Mutating a nanobody against a GAF and ANTAR domain protein

The target is a GAF and ANTAR domain-containing protein from Nocardioides anomalus.

Target sequence, possibly one domain of the protein: MRAASEGDDLTVLVAGALHLVPRAEHASLAVRRTRRRLETAASSSAIAAHVDGLQHQLGAGPCVEAVATGQVCLVDDVRNDHRWPAWSDGVTALGVGSVLCVPLAASAEPLGALTVCSRQEHAFDAEGLDVSVALAGVVGHLVQVREERDQLSVALQSRHTIGVAQGILMARYHLGVEGAFAVLRRLSADHNTKLRDVAAQVAAGGDLPDGATGDGRR

Starting nanobody, numbered sequentially rather than by an antibody scheme: DVQLQESGGGSVQAGGSLTLSCTASGLIDEIIREGWYRQAPGKERELIATIYILGITYYKDSVQGRFIITRDNTGDNTKSTVTLQMNRLKPEDTAVYYCNTLLVRDGVETWGQGTRVTVSS

All structures and binding outcomes described here come from computation, and none has been measured.

Round 1 makes Y52V/L54T in the binder's CDR2. Tyr52 hydrogen-bonds to target Asp130 and rests against it and Val133, while Leu54 only grazes target Ala106 and Gly137. The pair is predicted to impair binding severely, and the starting design remains the parent. No reliable pose emerges. Valine lacks tyrosine's reach and hydroxyl, a plausible cause, though the two mutations cannot be separated.

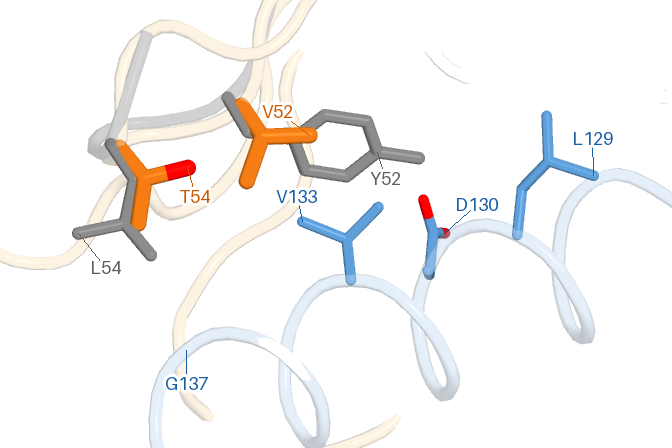
Y52V/L54T laid onto the parent's pose near target Leu129, Asp130, Val133 and Gly137, with old side chains gray, new ones orange and target residues blue. Here and below, any dashes link polar atoms that lie close in one sampled model; the description keeps to bonds found in a majority of the models.

Round 2 tries E30R/I32F in CDR1, where neither Glu30 nor Ile32 steadily touches the target. Binding is predicted to improve, and this variant becomes the parent. Phe32 lies against Asp130, Val133 and Ala134 on a target helix, while Arg30 makes no lasting contact. The ring probably reaches surface that isoleucine could not, although the charge reversal at position 30 may also contribute.

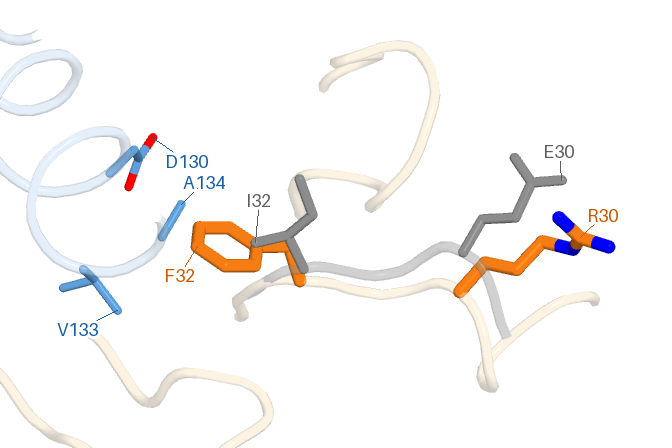
E30R/I32F with target Asp130, Val133 and Ala134.

Round 3 introduces Y52N/Y58V. Binder Tyr52 sits on target Asp130 and Val133, and binder Tyr58 covers target Val72, Leu74 and Leu129, a nonpolar patch where strand, loop and helix meet. The prediction is a large impairment, so the parent stays. The variant cannot be placed with confidence, perhaps because two short side chains leave so much of that surface uncovered.

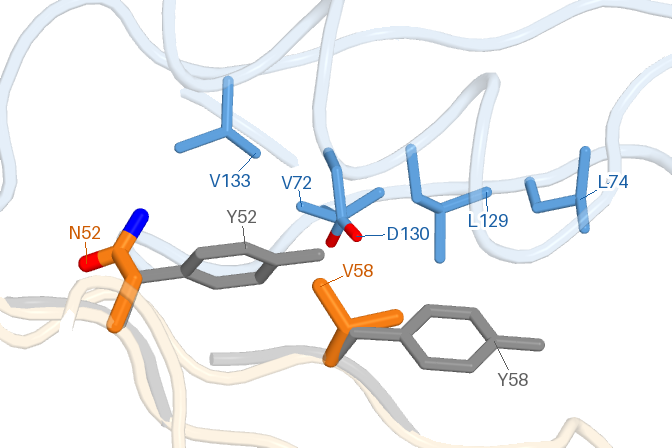
Y52N/Y58V overlaid on the parent's pose, with target Val72, Leu74, Leu129, Asp130 and Val133.

In round 4, R33K/L102R changes two binder residues that touch target Asp130: Arg33 in CDR1, which forms a salt bridge with it, and Leu102 in CDR3. Predicted binding is essentially unchanged, and neither mutation is kept. Both Lys33 and Arg102 form salt bridges with the aspartate, but binder Glu109 now lies near it too. That repulsion might offset the added attraction.

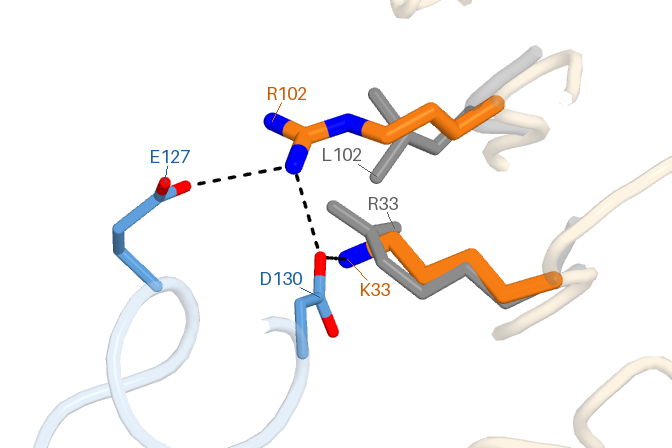
R33K/L102R beside target Glu127 and Asp130.

Round 5 combines G55N/Y58E/Y59P in CDR2. Gly55 brushes target Ala106, Tyr58 covers the nonpolar patch, and Tyr59 leans on target Gln71. These mutations are predicted to impair binding greatly and are dropped. With no dependable pose, only general chemistry suggests why: glutamate brings charge to a greasy surface, proline restricts the backbone, and replacing glycine can strain a turn.

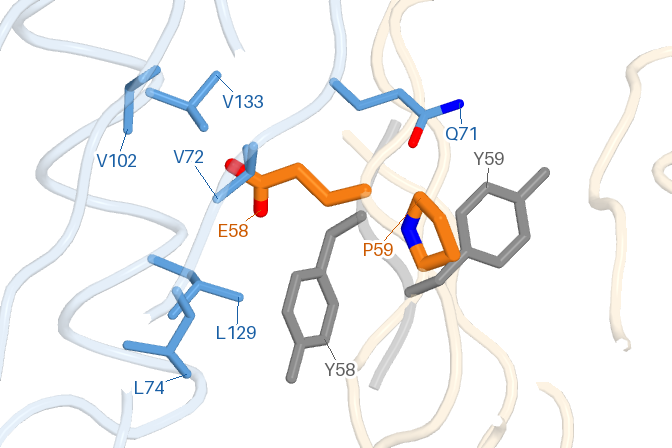
Y58E/Y59P placed on the parent's pose near target Gln71, Val72, Leu74 and Leu129.

Round 6 applies F32W/R33L to CDR1, changing the ring on the target helix and the arginine paired with target Asp130. Binding is predicted to be much impaired, and the parent stands. No convincing complex results. Leucine cannot form a salt bridge, and the bulkier tryptophan may add a cost of its own.

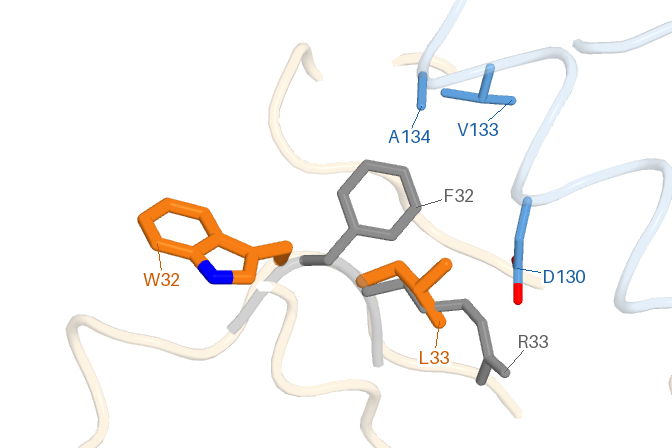
F32W/R33L superimposed on the parent's pose, with target Asp130, Val133 and Ala134.

Round 7 makes R33S/L54N/T57I. Besides the salt-bridging Arg33 and the peripheral Leu54, this changes binder Thr57, whose backbone hydrogen-bonds to the backbone of target Val72. The set is predicted to impair binding sharply and is discarded. The pose is uncertain, but losing the positive partner of target Asp130 is a reasonable suspect.

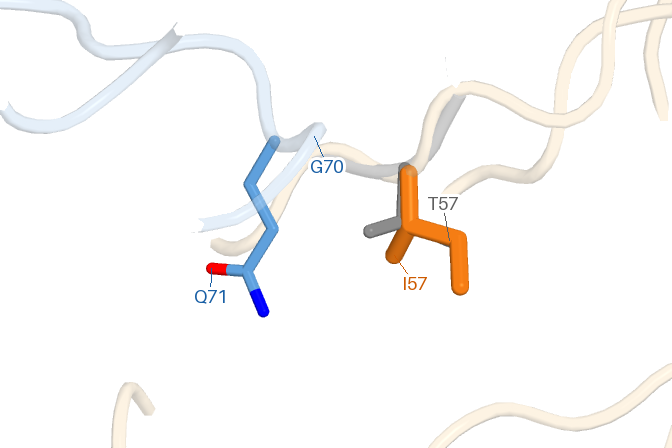
T57I laid onto the parent's pose beside target Gly70 and Gln71.

Round 8 enlarges two binder rings with F32W/Y58W. Phe32 touches target Asp130, Val133 and Ala134, and Tyr58 touches target Val72, Leu74 and Leu129. The change is predicted to impair binding, so it is not retained. Trp58 keeps the same partners, whereas Trp32 loses contact with the aspartate. The extra bulk finds no new target residues, and either ring may fit less comfortably.

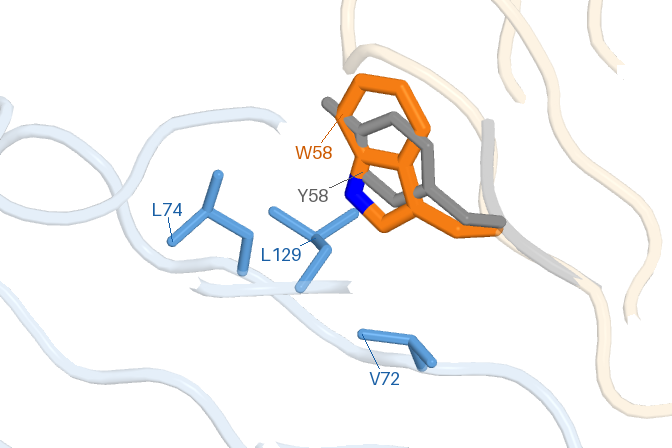
Y58W against target Val72, Leu74 and Leu129.

Round 9 tests Y52L/L54H, replacing the binder tyrosine that bonds to target Asp130 and the leucine at the interface's edge. A severe impairment of binding is predicted, and the parent is kept. The variant has no trustworthy pose. Leu52 remains hydrophobic but offers neither a flat ring nor a hydrogen-bond donor, which may matter more than the accompanying histidine.

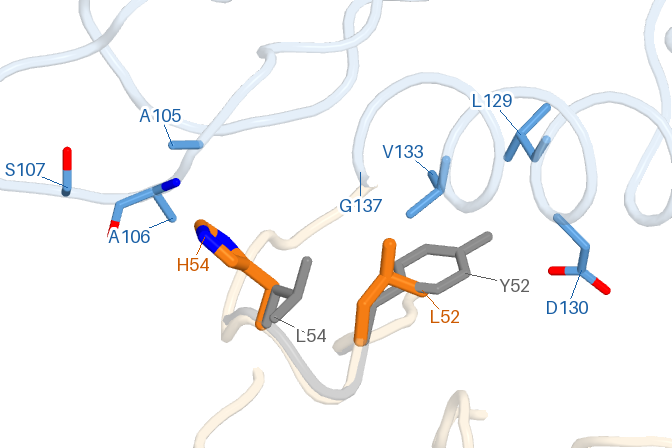
Y52L/L54H overlaid on the parent's pose near target Ala106, Asp130, Val133 and Gly137.

Round 10 brings Y52Q/L54I/T57S to CDR2, where Tyr52 meets the target helix, Leu54 makes glancing contact and Thr57 pairs with target Val72 through its backbone. This is predicted to impair binding heavily and is set aside. No clear pose is found. Since the other two mutations are conservative, suspicion falls on Gln52, which can donate a hydrogen bond but has no aromatic face.

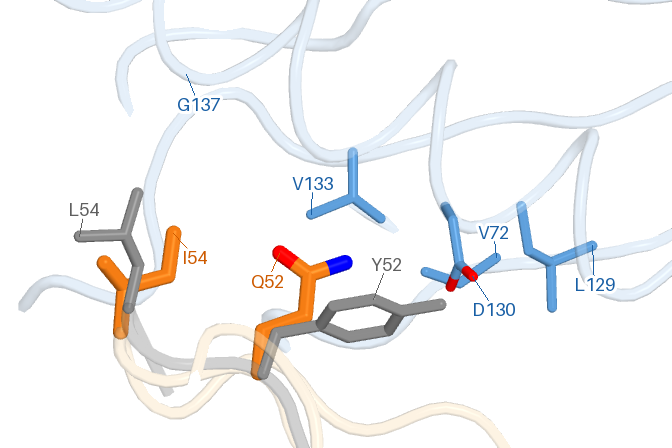
Y52Q/L54I placed on the parent's pose, with target Val72, Leu129, Asp130, Val133 and Gly137.

Round 11 pairs T57I/R105L. Binder Thr57 makes the backbone bond to target Val72, and Arg105 in CDR3 has no steady partner. Predicted binding stays about level, and the parent is unchanged. Ile57 preserves the bond, Leu105 makes no stable contact, and binder Ile56 gains contact with target Val133. A main-chain bond can survive a side-chain swap, and this tolerance suggests that T57I was not the main problem in round 7.

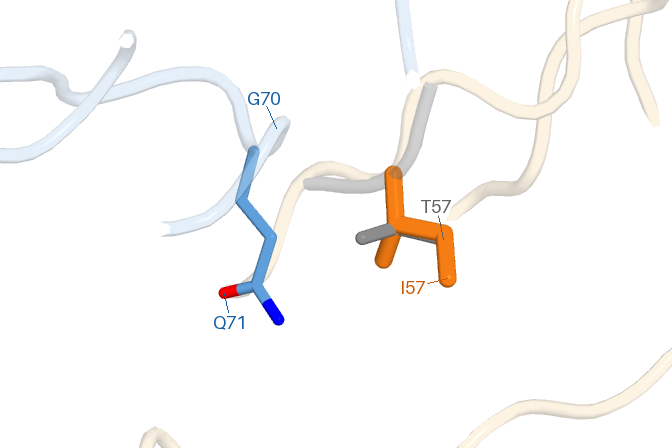
T57I next to target Gly70 and Gln71.

In round 12, R33Y/T57K alters the binder residues that form the salt bridge to target Asp130 and the backbone bond to target Val72. The combination is predicted to impair binding greatly and is rejected. Its placement is unresolved. Tyrosine cannot supply arginine's charge, which is a likely cause, though Lys57 is not cleared.

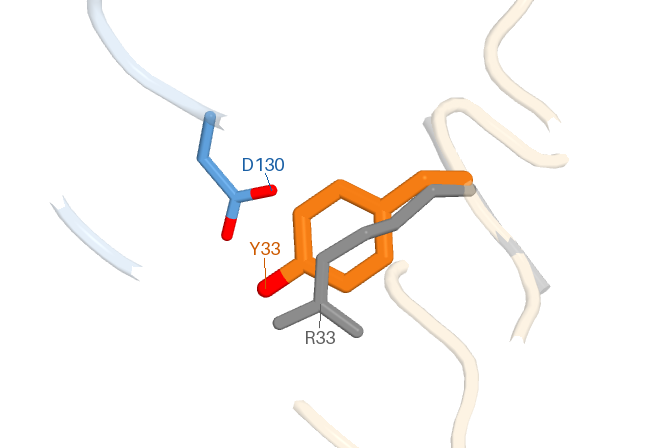
R33Y superimposed on the parent's pose beside target Asp130.

Round 13 makes L54N/G107R. Binder Leu54 skims target Ala106 and Gly137, while Gly107 in CDR3 has no consistent contact. The pair is predicted to improve binding and is carried into the new parent. Asn54 only brushes target Ala106 and Val133, and Arg107 finds no steady partner. Binder Ile56 gains packing against those same two target residues, while binder Phe32 loses its contact with the valine. CDR2 may settle more snugly, but the contacts do not clearly explain the gain.

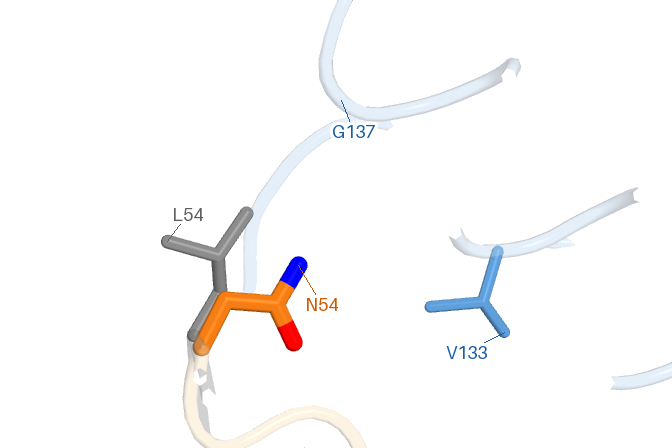
L54N near target Val133 and Gly137.

Round 14 tries R33I/I56V. Binder Arg33 pairs with target Asp130, and Ile56 now nestles against target Pro103, Ala106 and Val133. Binding is predicted to be strongly impaired, so both mutations are dropped. There is no reliable pose to inspect. Valine trims the packing surface, but the recurring feature is an uncharged residue at position 33, as in rounds 6, 7 and 12.

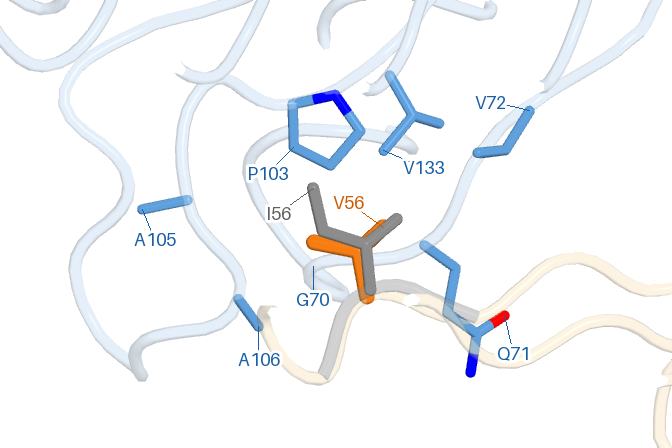
I56V laid onto the parent's pose near target Val72, Pro103, Ala105, Ala106 and Val133.

Round 15 puts two rings into CDR2 with I56Y/T57Y. Ile56 touches target Pro103, Ala106 and Val133, and Thr57 holds the backbone bond to target Val72. The pair is predicted to impair binding, and the parent remains. Yet Tyr56 adds contacts with target Val102 and Ala105 and hydrogen-bonds to the target backbone at Pro103 and Ala105. Tyr57 keeps its backbone bond and adds target Gln71. Binder Phe32 loses target Ala134, hinting that the bulk disturbs the fit elsewhere, but the contacts alone do not account for the result.

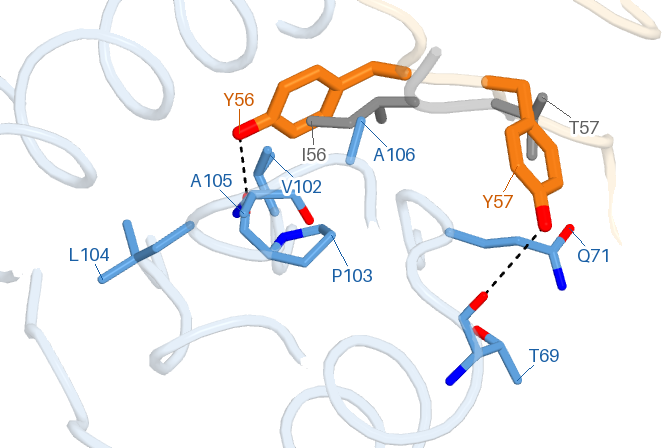
I56Y/T57Y with target Gln71, Val102, Pro103, Ala105 and Ala106.

Round 16 combines Y52H/G55I/Y59R. In the parent, Tyr52 engages target Asp130 and Val133, Gly55 lightly touches target Ala106, and Tyr59 rests on target Gln71. A large impairment is predicted, and the variant is discarded. His52 still hydrogen-bonds to the aspartate but packs against target Leu129 and Val133. Ile55 grazes the alanine, Arg59 hydrogen-bonds to the glutamine, and the binder's pose shifts. Keeping a hydrogen bond is apparently not enough, and any of the three mutations could have unseated the loop.

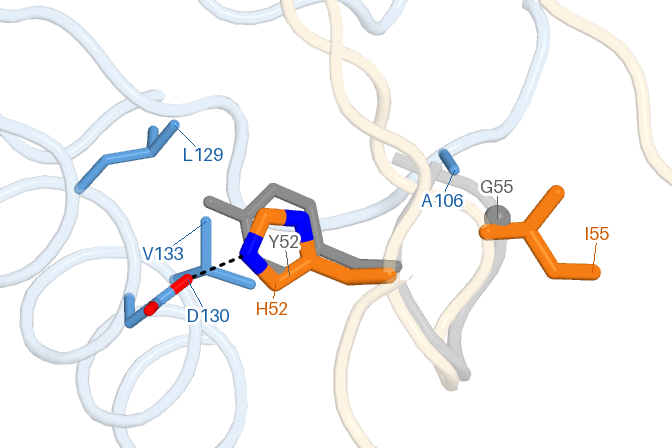
Y52H/G55I beside target Ala106, Leu129, Asp130 and Val133.

Round 17 makes F32Y/E34M/T57I. Binder Phe32 lies on target Asp130 and Ala134, Glu34 has no steady target contact, and Thr57 supplies the backbone bond. Together these are predicted to improve binding, and all three enter the parent. Tyr32 keeps the ring's contacts and adds hydrogen bonds to the backbone of both target residues. Met34 has no stable partner, Ile57 retains its bond, and framework Leu47 loses contact with target Ala126. The new hydroxyl is an attractive explanation, though removing a negative charge at binder position 34 could also help near an acidic helix.

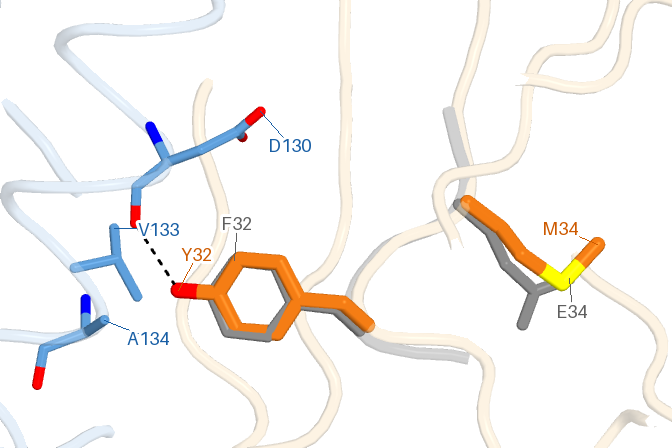
F32Y/E34M with target Asp130, Val133 and Ala134.

Round 18 tests Y32T/Y58R, replacing the binder tyrosine bonded to the target helix and the one covering target Val72, Leu74 and Leu129. The mutations are predicted to impair binding severely and are not kept. Thr32 has no steady contact, Arg58 keeps target Val72 and Leu129 but loses Leu74, and binder Ile56 loses a contact with target Ala105. Threonine is probably too short, and arginine a poor cover for a nonpolar patch.

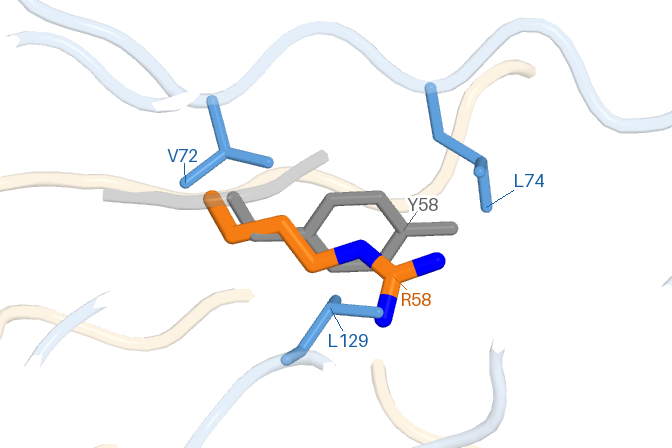
Y58R against target Val72, Leu74 and Leu129.

The best design is the parent from round 17. It carries E30R/I32Y/E34M/L54N/T57I/G107R, has a confidently modelled interface, and is predicted to bind far better than the starting nanobody.

Final sequence: DVQLQESGGGSVQAGGSLTLSCTASGLIDRIYRMGWYRQAPGKERELIATIYINGIIYYKDSVQGRFIITRDNTGDNTKSTVTLQMNRLKPEDTAVYYCNTLLVRDRVETWGQGTRVTVSS

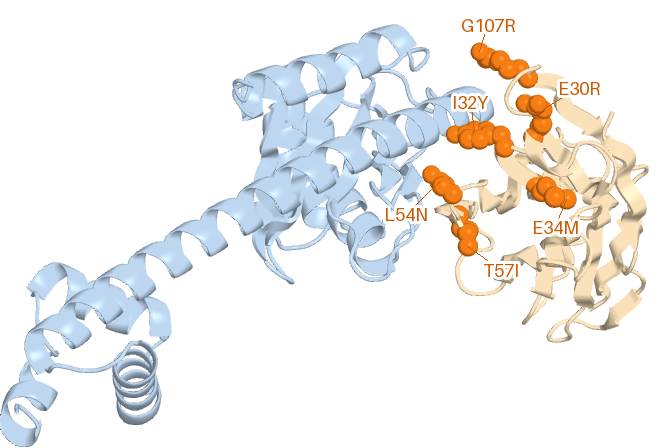
The whole final complex, with the target pale blue, the binder pale orange and side chains that differ from the start shown as orange spheres.

The predictions favor a binder that surrounds target Asp130 with complementary groups. Binder position 33 calls for a positive charge: arginine serves, lysine was tolerated alongside L102R, and every variant with an uncharged residue there fared far worse. Tyrosine is preferred at position 52, where it bonds to the aspartate and covers target Val133, and at position 32, where it combines packing with hydrogen bonds to the helix backbone.

Beside that helix, the predictions favor binder Tyr58 over target Val72, Leu74 and Leu129, and a medium-sized hydrophobic residue, Ile56, against target Pro103, Ala105, Ala106 and Val133. Binder position 57 works through its backbone bond to target Val72 and accepts threonine or isoleucine. Binder Tyr59 and Gln64 meet target Gln71, and binder Asp61 forms a salt bridge with target Arg83, though the importance of these contacts is less clear.

The changes to avoid, by these predictions, are removing the charge at position 33, replacing Tyr52, putting small or charged residues at position 58, and adding bulk with tryptophans at 32 and 58 or tyrosines at 56 and 57. Because every round changed several residues, each single-position preference is an inference from recurring patterns and modelled contacts.